# Editing a nanobody against CATRA-Associated Small Protein domain-containing protein

Target, from Lentzea: MVTIDPELVRDVAEKIQWFVDGRRTPNVWQRFDSALTAVGAAHGANDAAAMEQVLYELELLSRRVAEKQGQESAEEPPPKVRDRANELVHTLLPDDEQDE

Starting nanobody: QVQLQESGGGSVQAGGSLTLSCAASGYTSSINAMGWFRQAPGKENEGVAAISRRYRTTTYADSVKGRFTISRDNAKDTVYLRMNSLKPEDTAIYYCASLRLPLLSSSSADYWGQGTQVTVSS

Here is the predicted structure of the unmutated complex.
């Protein structure tokens, strides 16, 4: 069985961590939450093309966030989104690759 | 600012094999993926296979799975399509494309090659 490229998995996990380390608008958190679902589905299905597509979408979303830095409506991650993101990162990078 | 050059096309009998090559030149650092599309007479362009430049991601059309293999040599900015068990319905002009994602949608293509003819006779 061919697994998803570990470098791709690491890059996705790093992008997820980048999102949860900042304040974003509710619309961004909604799109990010949808992306977390897609990452979980791609990982569970061992679907590398879907994983690479979600990374691309996250990168586009992150560029929009950077362009709108300082928005008054920006919020910390909703607790459920933070929990889902942290659990997913643990699933993707289970051992010495996680920061505590 | 990217040029794509296909080669390796030709005529073969059904059941035979061919390998296509596509060499990229110019500003190749902008390429995220590469792939093959084909157009048979009277038919629309269809994606055949695509490969990520950085990752091991590959995508194949259902009609070619198990028969075609896409691979790459990043040192030469070249991708290959090894076609085995060829059928008359594989007859088409094959185009190389540079892609934003390793997907079979022509809408993600940035640059196209000139095409190479593959003909499979009964």
């Amino acid at each position: 069985m061919v697994t998803i490229d570990p470098e791709l998995v690491r890059d996705v996990a790093e992008k997820i961590q980048w999102f949860v380390d900042g304040r974003r608008t509710p619309n961004v958190w909604q799109r990010f939450d949808s992306a977390l679902t897609a990452v979980g589905a791609a990982h569970g299905a061992n679907d590398a093309a879907a994983m690479e597509q979600v990374l691309y979408e996250l990168e586009l979303l992150s560029r929009r966030v950077a362009e709108k830095q300082g928005q008054e409506s920006a919020e910390e991650p909703p607790p459920k989104v933070r929990d889902r993101a942290n659990e997913l990162v643990h699933t993707l990078l289970p051992d010495d690759e996680q920061d505590e | 600012q990217v040029q794509l050059q296909e080669s390796g096309g030709g005529s073969v009998q059904a059941g035979g094999s061919l390998t296509l090559s596509c060499a990229a030149s110019g500003y190749t650092s902008s390429i995220n993926a590469m792939g093959w599309f084909r157009q048979a007479p009277g038919k629309e362009n269809e994606g055949v296979a695509a490969i990520s430049r950085r990752y091991r991601t590959t995508t194949y059309a259902d009609s070619v799975k198990g028969r075609f293999t896409i691979s790459r040599d990043n040192a030469k900015d070249t991708v290959y399509l090894r076609m085995n068990s060829l059928k008359p319905e594989d007859t088409a002009i094959y185009y190389c494309a540079s892609l934003r994602l390793p997907l079979l949608s022509s809408s993600s293509a940035d640059y196209w090659g000139q095409g190479t003819q593959v003909t499979v006779s009964s």

The site is acidic and mostly helical. Target Asp5, Glu7, Asp11, Glu52 and Glu59 supply the charge, while Leu8, Ala48, Ala49, Ala50, Gln53, Leu55 and Tyr56 offer uncharged surface. The nanobody meets it with CDR2 and CDR3.

Numbering is sequential along each chain, not by an antibody scheme. All structures and binding effects here are computed, and none is measured. Each round edits the incumbent, the best binder so far.

## Round 1: Tyr55→Lys + Leu101→Ile

Tyr55→Lys + Leu101→Ile is predicted to be very harmful. Binder Tyr55 lies against target Asp5, Glu7, Leu8, Glu52 and Leu55 and hydrogen-bonds to Asp11, while binder Leu101 rests on target Glu52, Gln53 and Tyr56. The variant cannot be placed reliably, and the two effects cannot be separated.

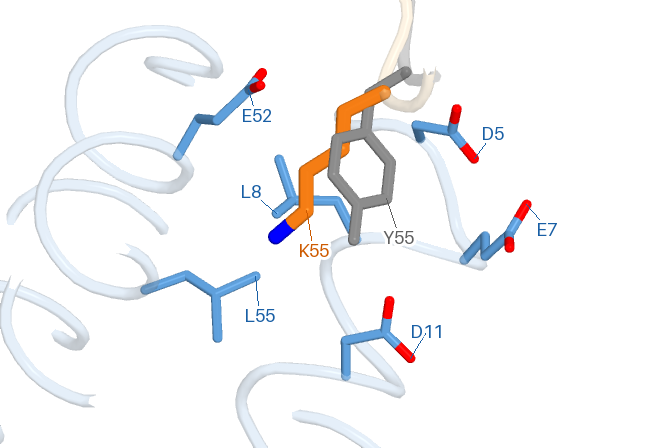
Tyr55→Lys overlaid on the incumbent's pose, with the old side chain gray, the new one orange and target residues, including Leu8 and Asp11, blue. Each close-up shows one of several predicted models, with close polar atoms joined by dashes; a bond that most other predictions lack is treated as absent in the text.

## Round 2: Tyr55→Phe

With Tyr55→Phe, the nanobody is predicted to bind worse. Phenylalanine keeps the ring but lacks the hydroxyl, and the pose becomes uncertain. This suggests that the hydrogen bond to target Asp11 matters.

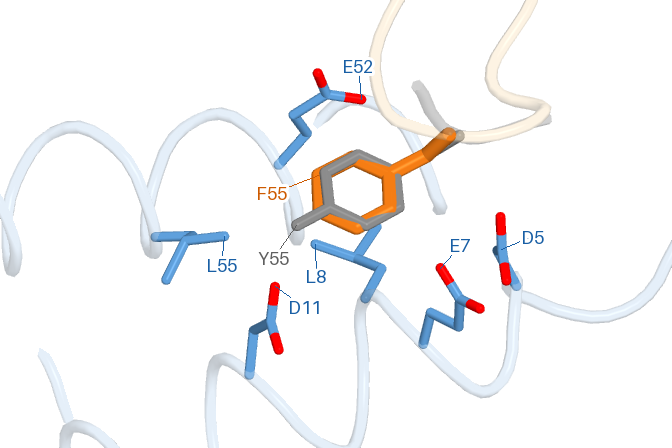
Tyr55→Phe beside target Leu8, Asp11 and Leu55.

## Round 3: Arg56→Gln + Leu101→Trp

Arg56→Gln + Leu101→Trp is predicted to be harmless but no better, so it is not kept. Gln56 gives up arginine's backbone hydrogen bond and packing with target Asp5, and Trp101 retains target Gln53 and Tyr56 but not Glu52. Binder Tyr55 also leaves Asp5, while binder Arg54 gains a salt bridge to target Glu59. Gains and losses may cancel.

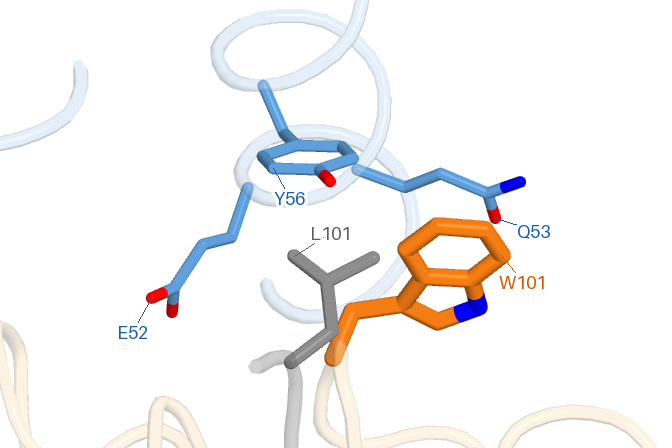
Leu101→Trp beside target Glu52, Gln53 and Tyr56.

## Round 4: Leu103→Lys

Leu103→Lys is expected to reduce affinity. This CDR3 leucine only grazes target Ala49 and Gln53, yet the variant has no dependable pose. Such light contacts do not explain the loss.

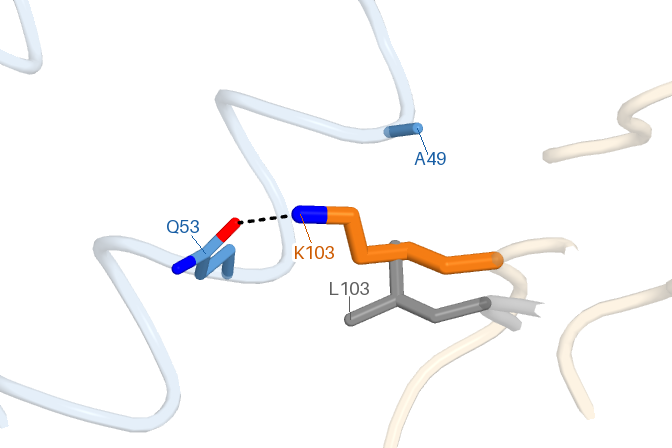
Leu103→Lys near target Ala49 and Gln53.

## Round 5: Arg54→Tyr

The modelled interface deteriorates sharply with Arg54→Tyr. The CDR2 arginine forms salt bridges with target Glu7 and Asp11. A neutral ring cannot replace that pairing, which is probably why the variant's placement is unresolved.

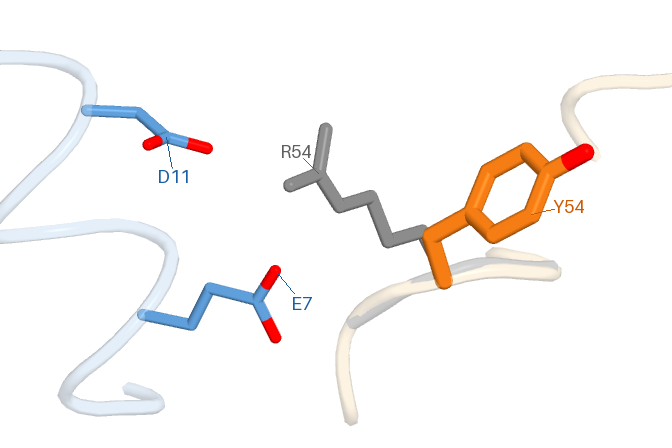
Arg54→Tyr overlaid near target Glu7 and Asp11.

## Round 6: Arg100→Asn

Arg100→Asn is predicted to be helpful, and the variant replaces the starting design as incumbent. Old and new side chains at this CDR3 position both just brush target Tyr56, so the contacts leave the gain unexplained.

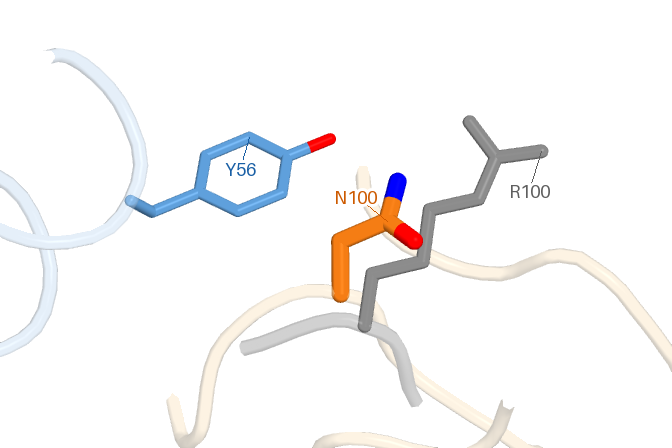
Arg100→Asn beside target Tyr56.

## Round 7: Thr57→Ser

Thr57→Ser is expected to reduce affinity greatly. The CDR2 threonine sits against target Ala48 and Ala49 and hydrogen-bonds to Glu52. Serine keeps a hydroxyl, yet no clear pose emerges. The missing methyl group may be needed to cover the alanines or to orient that hydroxyl.

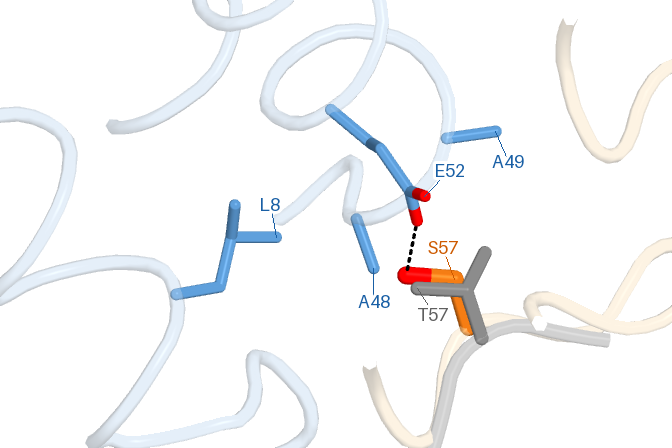
Thr57→Ser among target Leu8, Ala48, Ala49 and Glu52.

## Round 8: Arg54→Gln + Leu101→Glu

The Arg54→Gln + Leu101→Glu variant is predicted to bind far worse. In this incumbent, Arg54 pairs with target Glu59, and Leu101 still covers target Glu52, Gln53 and Tyr56. Both edits make the binder more negative opposite an acidic surface, a plausible reason why it no longer docks convincingly.

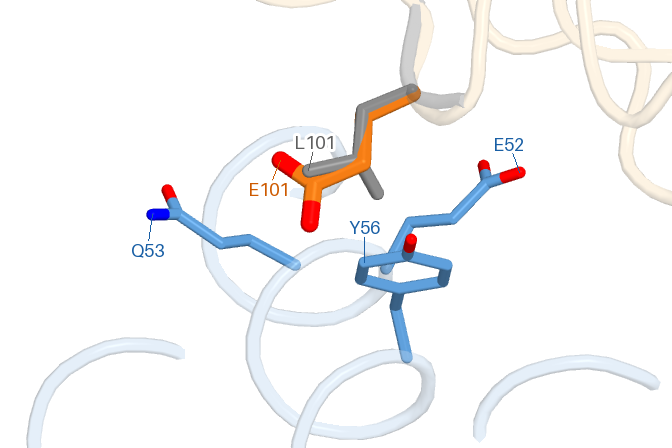
Leu101→Glu overlaid near target Glu52, Gln53 and Tyr56.

## Round 9: Tyr55→His

Tyr55→His is predicted to be strongly harmful. Tyrosine both touches and hydrogen-bonds to target Asp11 while leaning on Leu8 and Leu55. Histidine leaves the pose in doubt, perhaps because its smaller, more polar ring neither reaches the aspartate nor suits the leucines.

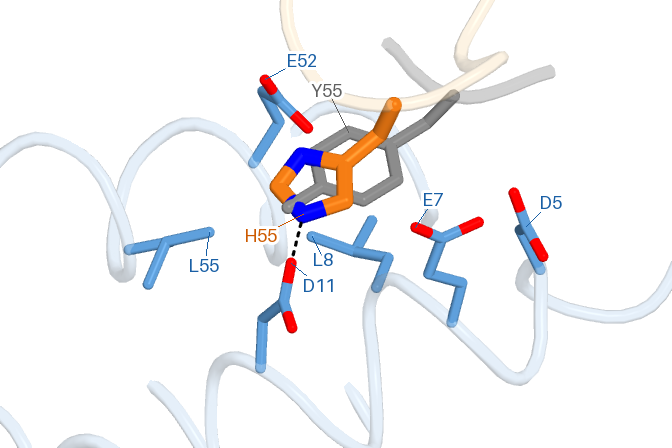
Tyr55→His beside target Leu8, Asp11 and Leu55.

## Round 10: Thr57→Glu + Pro102→Val

With Thr57→Glu + Pro102→Val, the modelled interface deteriorates severely. Both original residues engage target Glu52, threonine by a hydrogen bond and proline by packing. The variant has no trustworthy placement. Glutamate could repel Glu52 and valine could reshape CDR3, but neither effect is isolated.

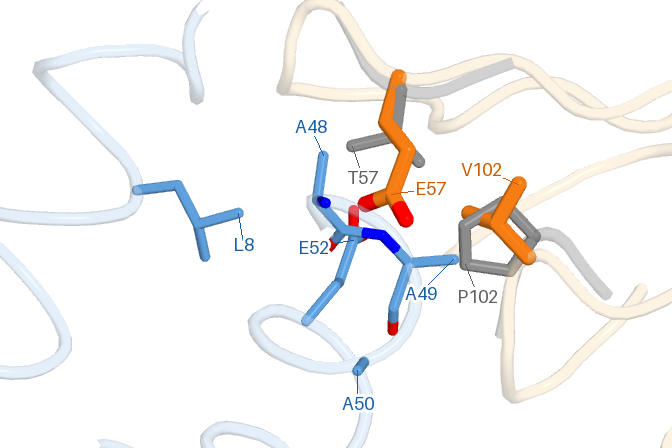
Thr57→Glu + Pro102→Val overlaid near target Ala48, Ala49 and Glu52.

## Round 11: Leu101→Glu

Leu101→Glu alone is predicted to be very harmful. It puts a carboxylate where leucine meets target Glu52, Gln53 and Tyr56, and the binding mode becomes unclear. Repulsion from Glu52 and lost nonpolar contact are likely causes, and could suffice to explain round 8.

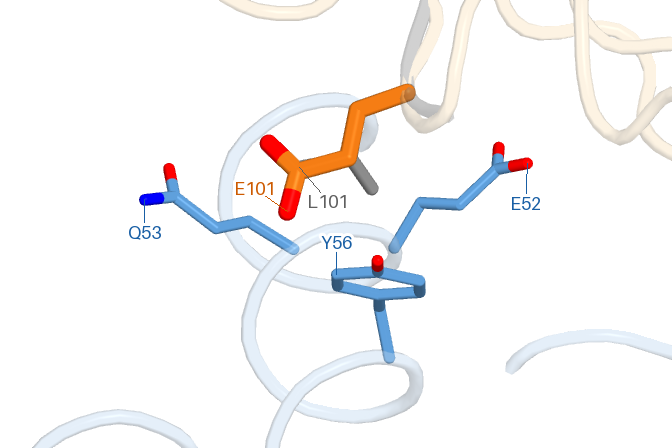
Leu101→Glu superposed beside target Glu52, Gln53 and Tyr56.

## Round 12: Leu101→Val + Pro102→Asn

Leu101→Val + Pro102→Asn is expected to reduce affinity sharply. The original pair lies over target Glu52, with leucine extending to Gln53 and Tyr56, whereas the new pair cannot be located with confidence. Valine may be too short, or the loop may need proline's rigidity.

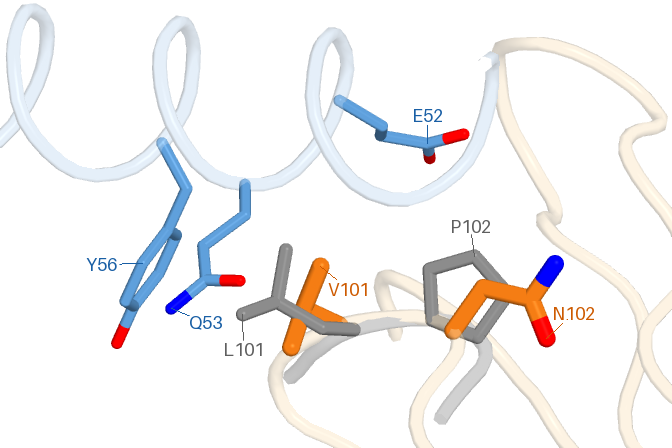
Leu101→Val + Pro102→Asn overlaid near target Glu52, Gln53 and Tyr56.

## Round 13: Tyr55→Val + Thr59→Ile

After Tyr55→Val + Thr59→Ile, the nanobody is predicted to bind much worse, and its orientation is uncertain. Valine lacks tyrosine's broad ring and its hydroxyl for target Asp11, while binder Thr59 only skims target Ala49. Earlier rounds make position 55 the likelier cause, though Ile59 is not tested alone.

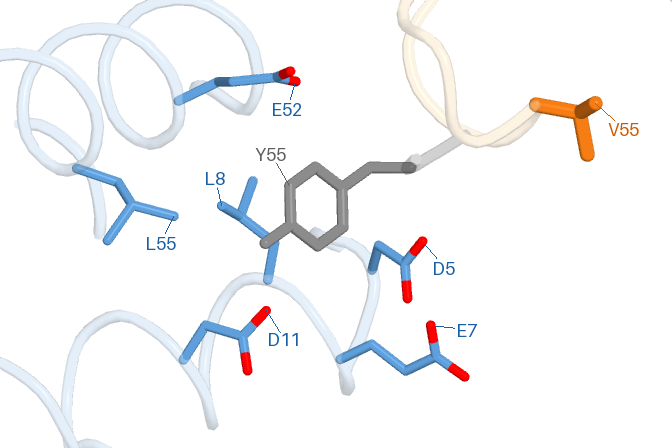
Tyr55→Val overlaid near target Leu8, Asp11 and Leu55.

## Round 14: Ser52→Lys + Pro102→Lys

Ser52→Lys + Pro102→Lys is predicted to be highly harmful. Binder Ser52 hydrogen-bonds to target Glu52, which binder Pro102 also touches. Despite their complementary charge, the lysines yield no settled pose, possibly because one or both are too long for the space.

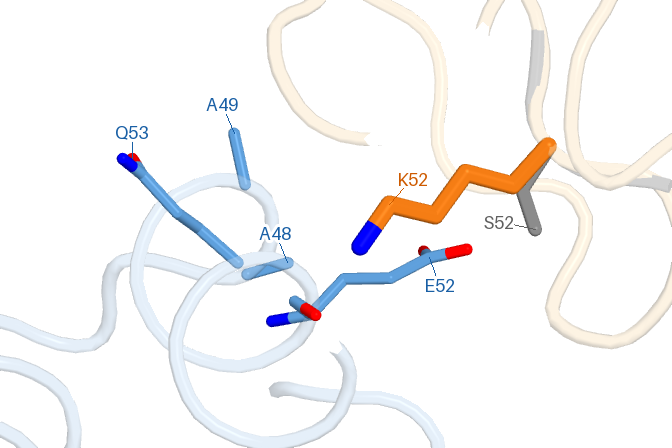
Ser52→Lys overlaid near target Ala48, Ala49, Glu52 and Gln53.

## Round 15: Leu101→Tyr

The modelled interface improves with Leu101→Tyr, which joins Asn100 in the incumbent. Tyrosine keeps leucine's contacts with target Glu52, Gln53 and Tyr56. In addition, binder Pro102 now meets target Ala49, and binder Leu103 settles onto Ala49 and Gln53. The ring seems to help seat the neighbouring stretch of CDR3.

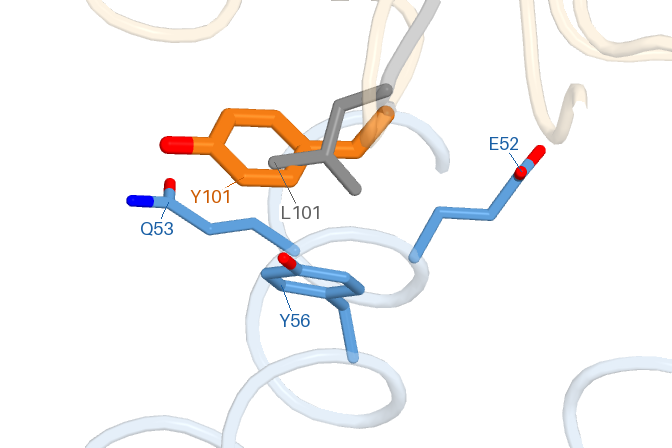
Leu101→Tyr beside target Glu52, Gln53 and Tyr56.

## Round 16: Asn32→Leu + Arg56→Ser

Asn32→Leu + Arg56→Ser is expected to enhance affinity, and both edits are carried forward. In CDR1, leucine lays nonpolar surface against target Tyr56, which asparagine hardly reaches. In CDR2, serine preserves the backbone hydrogen bond to target Asp5 and trades arginine's packing for a further hydrogen bond there. Either edit or both may supply the gain.

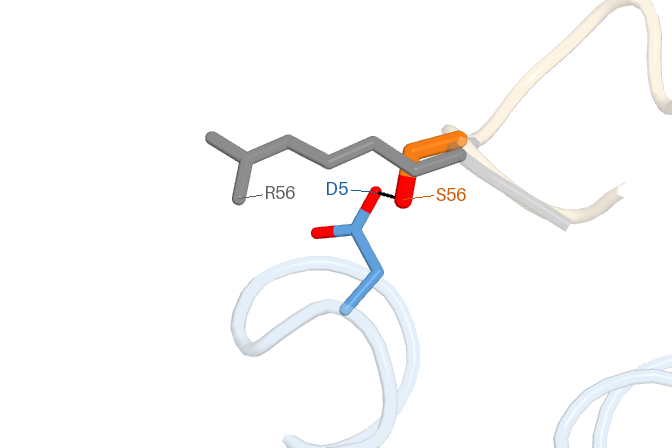
Arg56→Ser beside target Asp5.

## Round 17: Thr28→Ile

Thr28→Ile is predicted to be harmless, with no advantage, so the incumbent stands. Neither side chain at this CDR1 position touches the target consistently. Binder Tyr101 loses contact with target Glu52 at no evident cost.

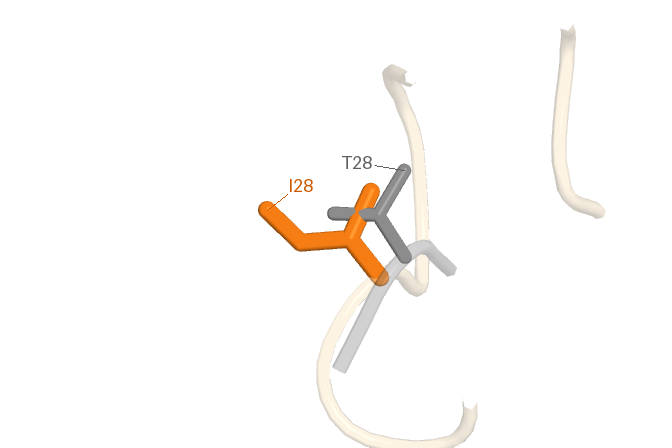
Thr28→Ile, with no target residue near enough to draw.

## The resulting design

Best design overall: QVQLQESGGGSVQAGGSLTLSCAASGYTSSILAMGWFRQAPGKENEGVAAISRRYSTTTYADSVKGRFTISRDNAKDTVYLRMNSLKPEDTAIYYCASLNYPLLSSSSADYWGQGTQVTVSS

It carries Asn32→Leu + Arg56→Ser + Arg100→Asn + Leu101→Tyr and is predicted to bind far better than the start, with a confidently modelled interface. In this complex, binder Asn100 rests against target Tyr56 and hydrogen-bonds to it.

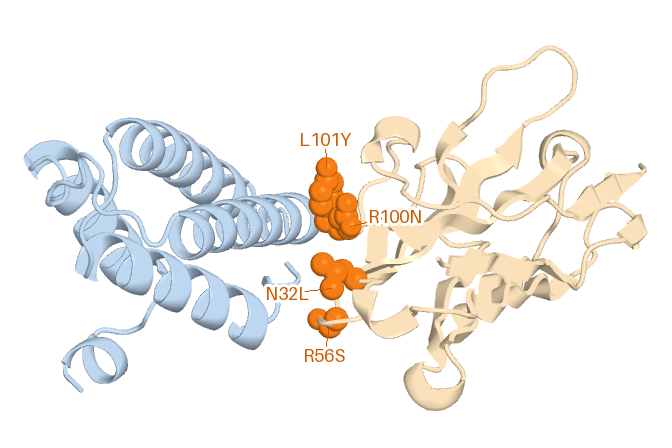
The whole complex, with the target pale blue, the binder pale orange and side chains that differ from the start as orange spheres.

## What this target wants from a binder

In CDR2, the predictions favor tyrosine at 55, with its ring on target Leu8 and Leu55 and a hydrogen bond to Asp11. They also favor arginine at 54 for pairing with target carboxylates, and threonine at 57 for the alanines and Glu52. Small hydroxyl side chains fit at binder 52 and 56, bonding to target Glu52 and Asp5 respectively, though neither position is edited alone.

In CDR3, the predictions favor a large uncharged residue at 101, with tyrosine ahead of leucine, next to nonpolar Pro102 and Leu103. Near target Tyr56, asparagine is preferred to arginine at binder 100, and Leu32 adds packing from CDR1. The evidence for Pro102 and Leu32 comes only from paired edits.

The predictions argue against replacing binder Tyr55, even with phenylalanine, removing the charge at 54, trimming Thr57 to serine, or putting an acid at 101. Positive charge alone is no remedy on this acidic site, since every variant that introduces lysine is predicted to bind worse.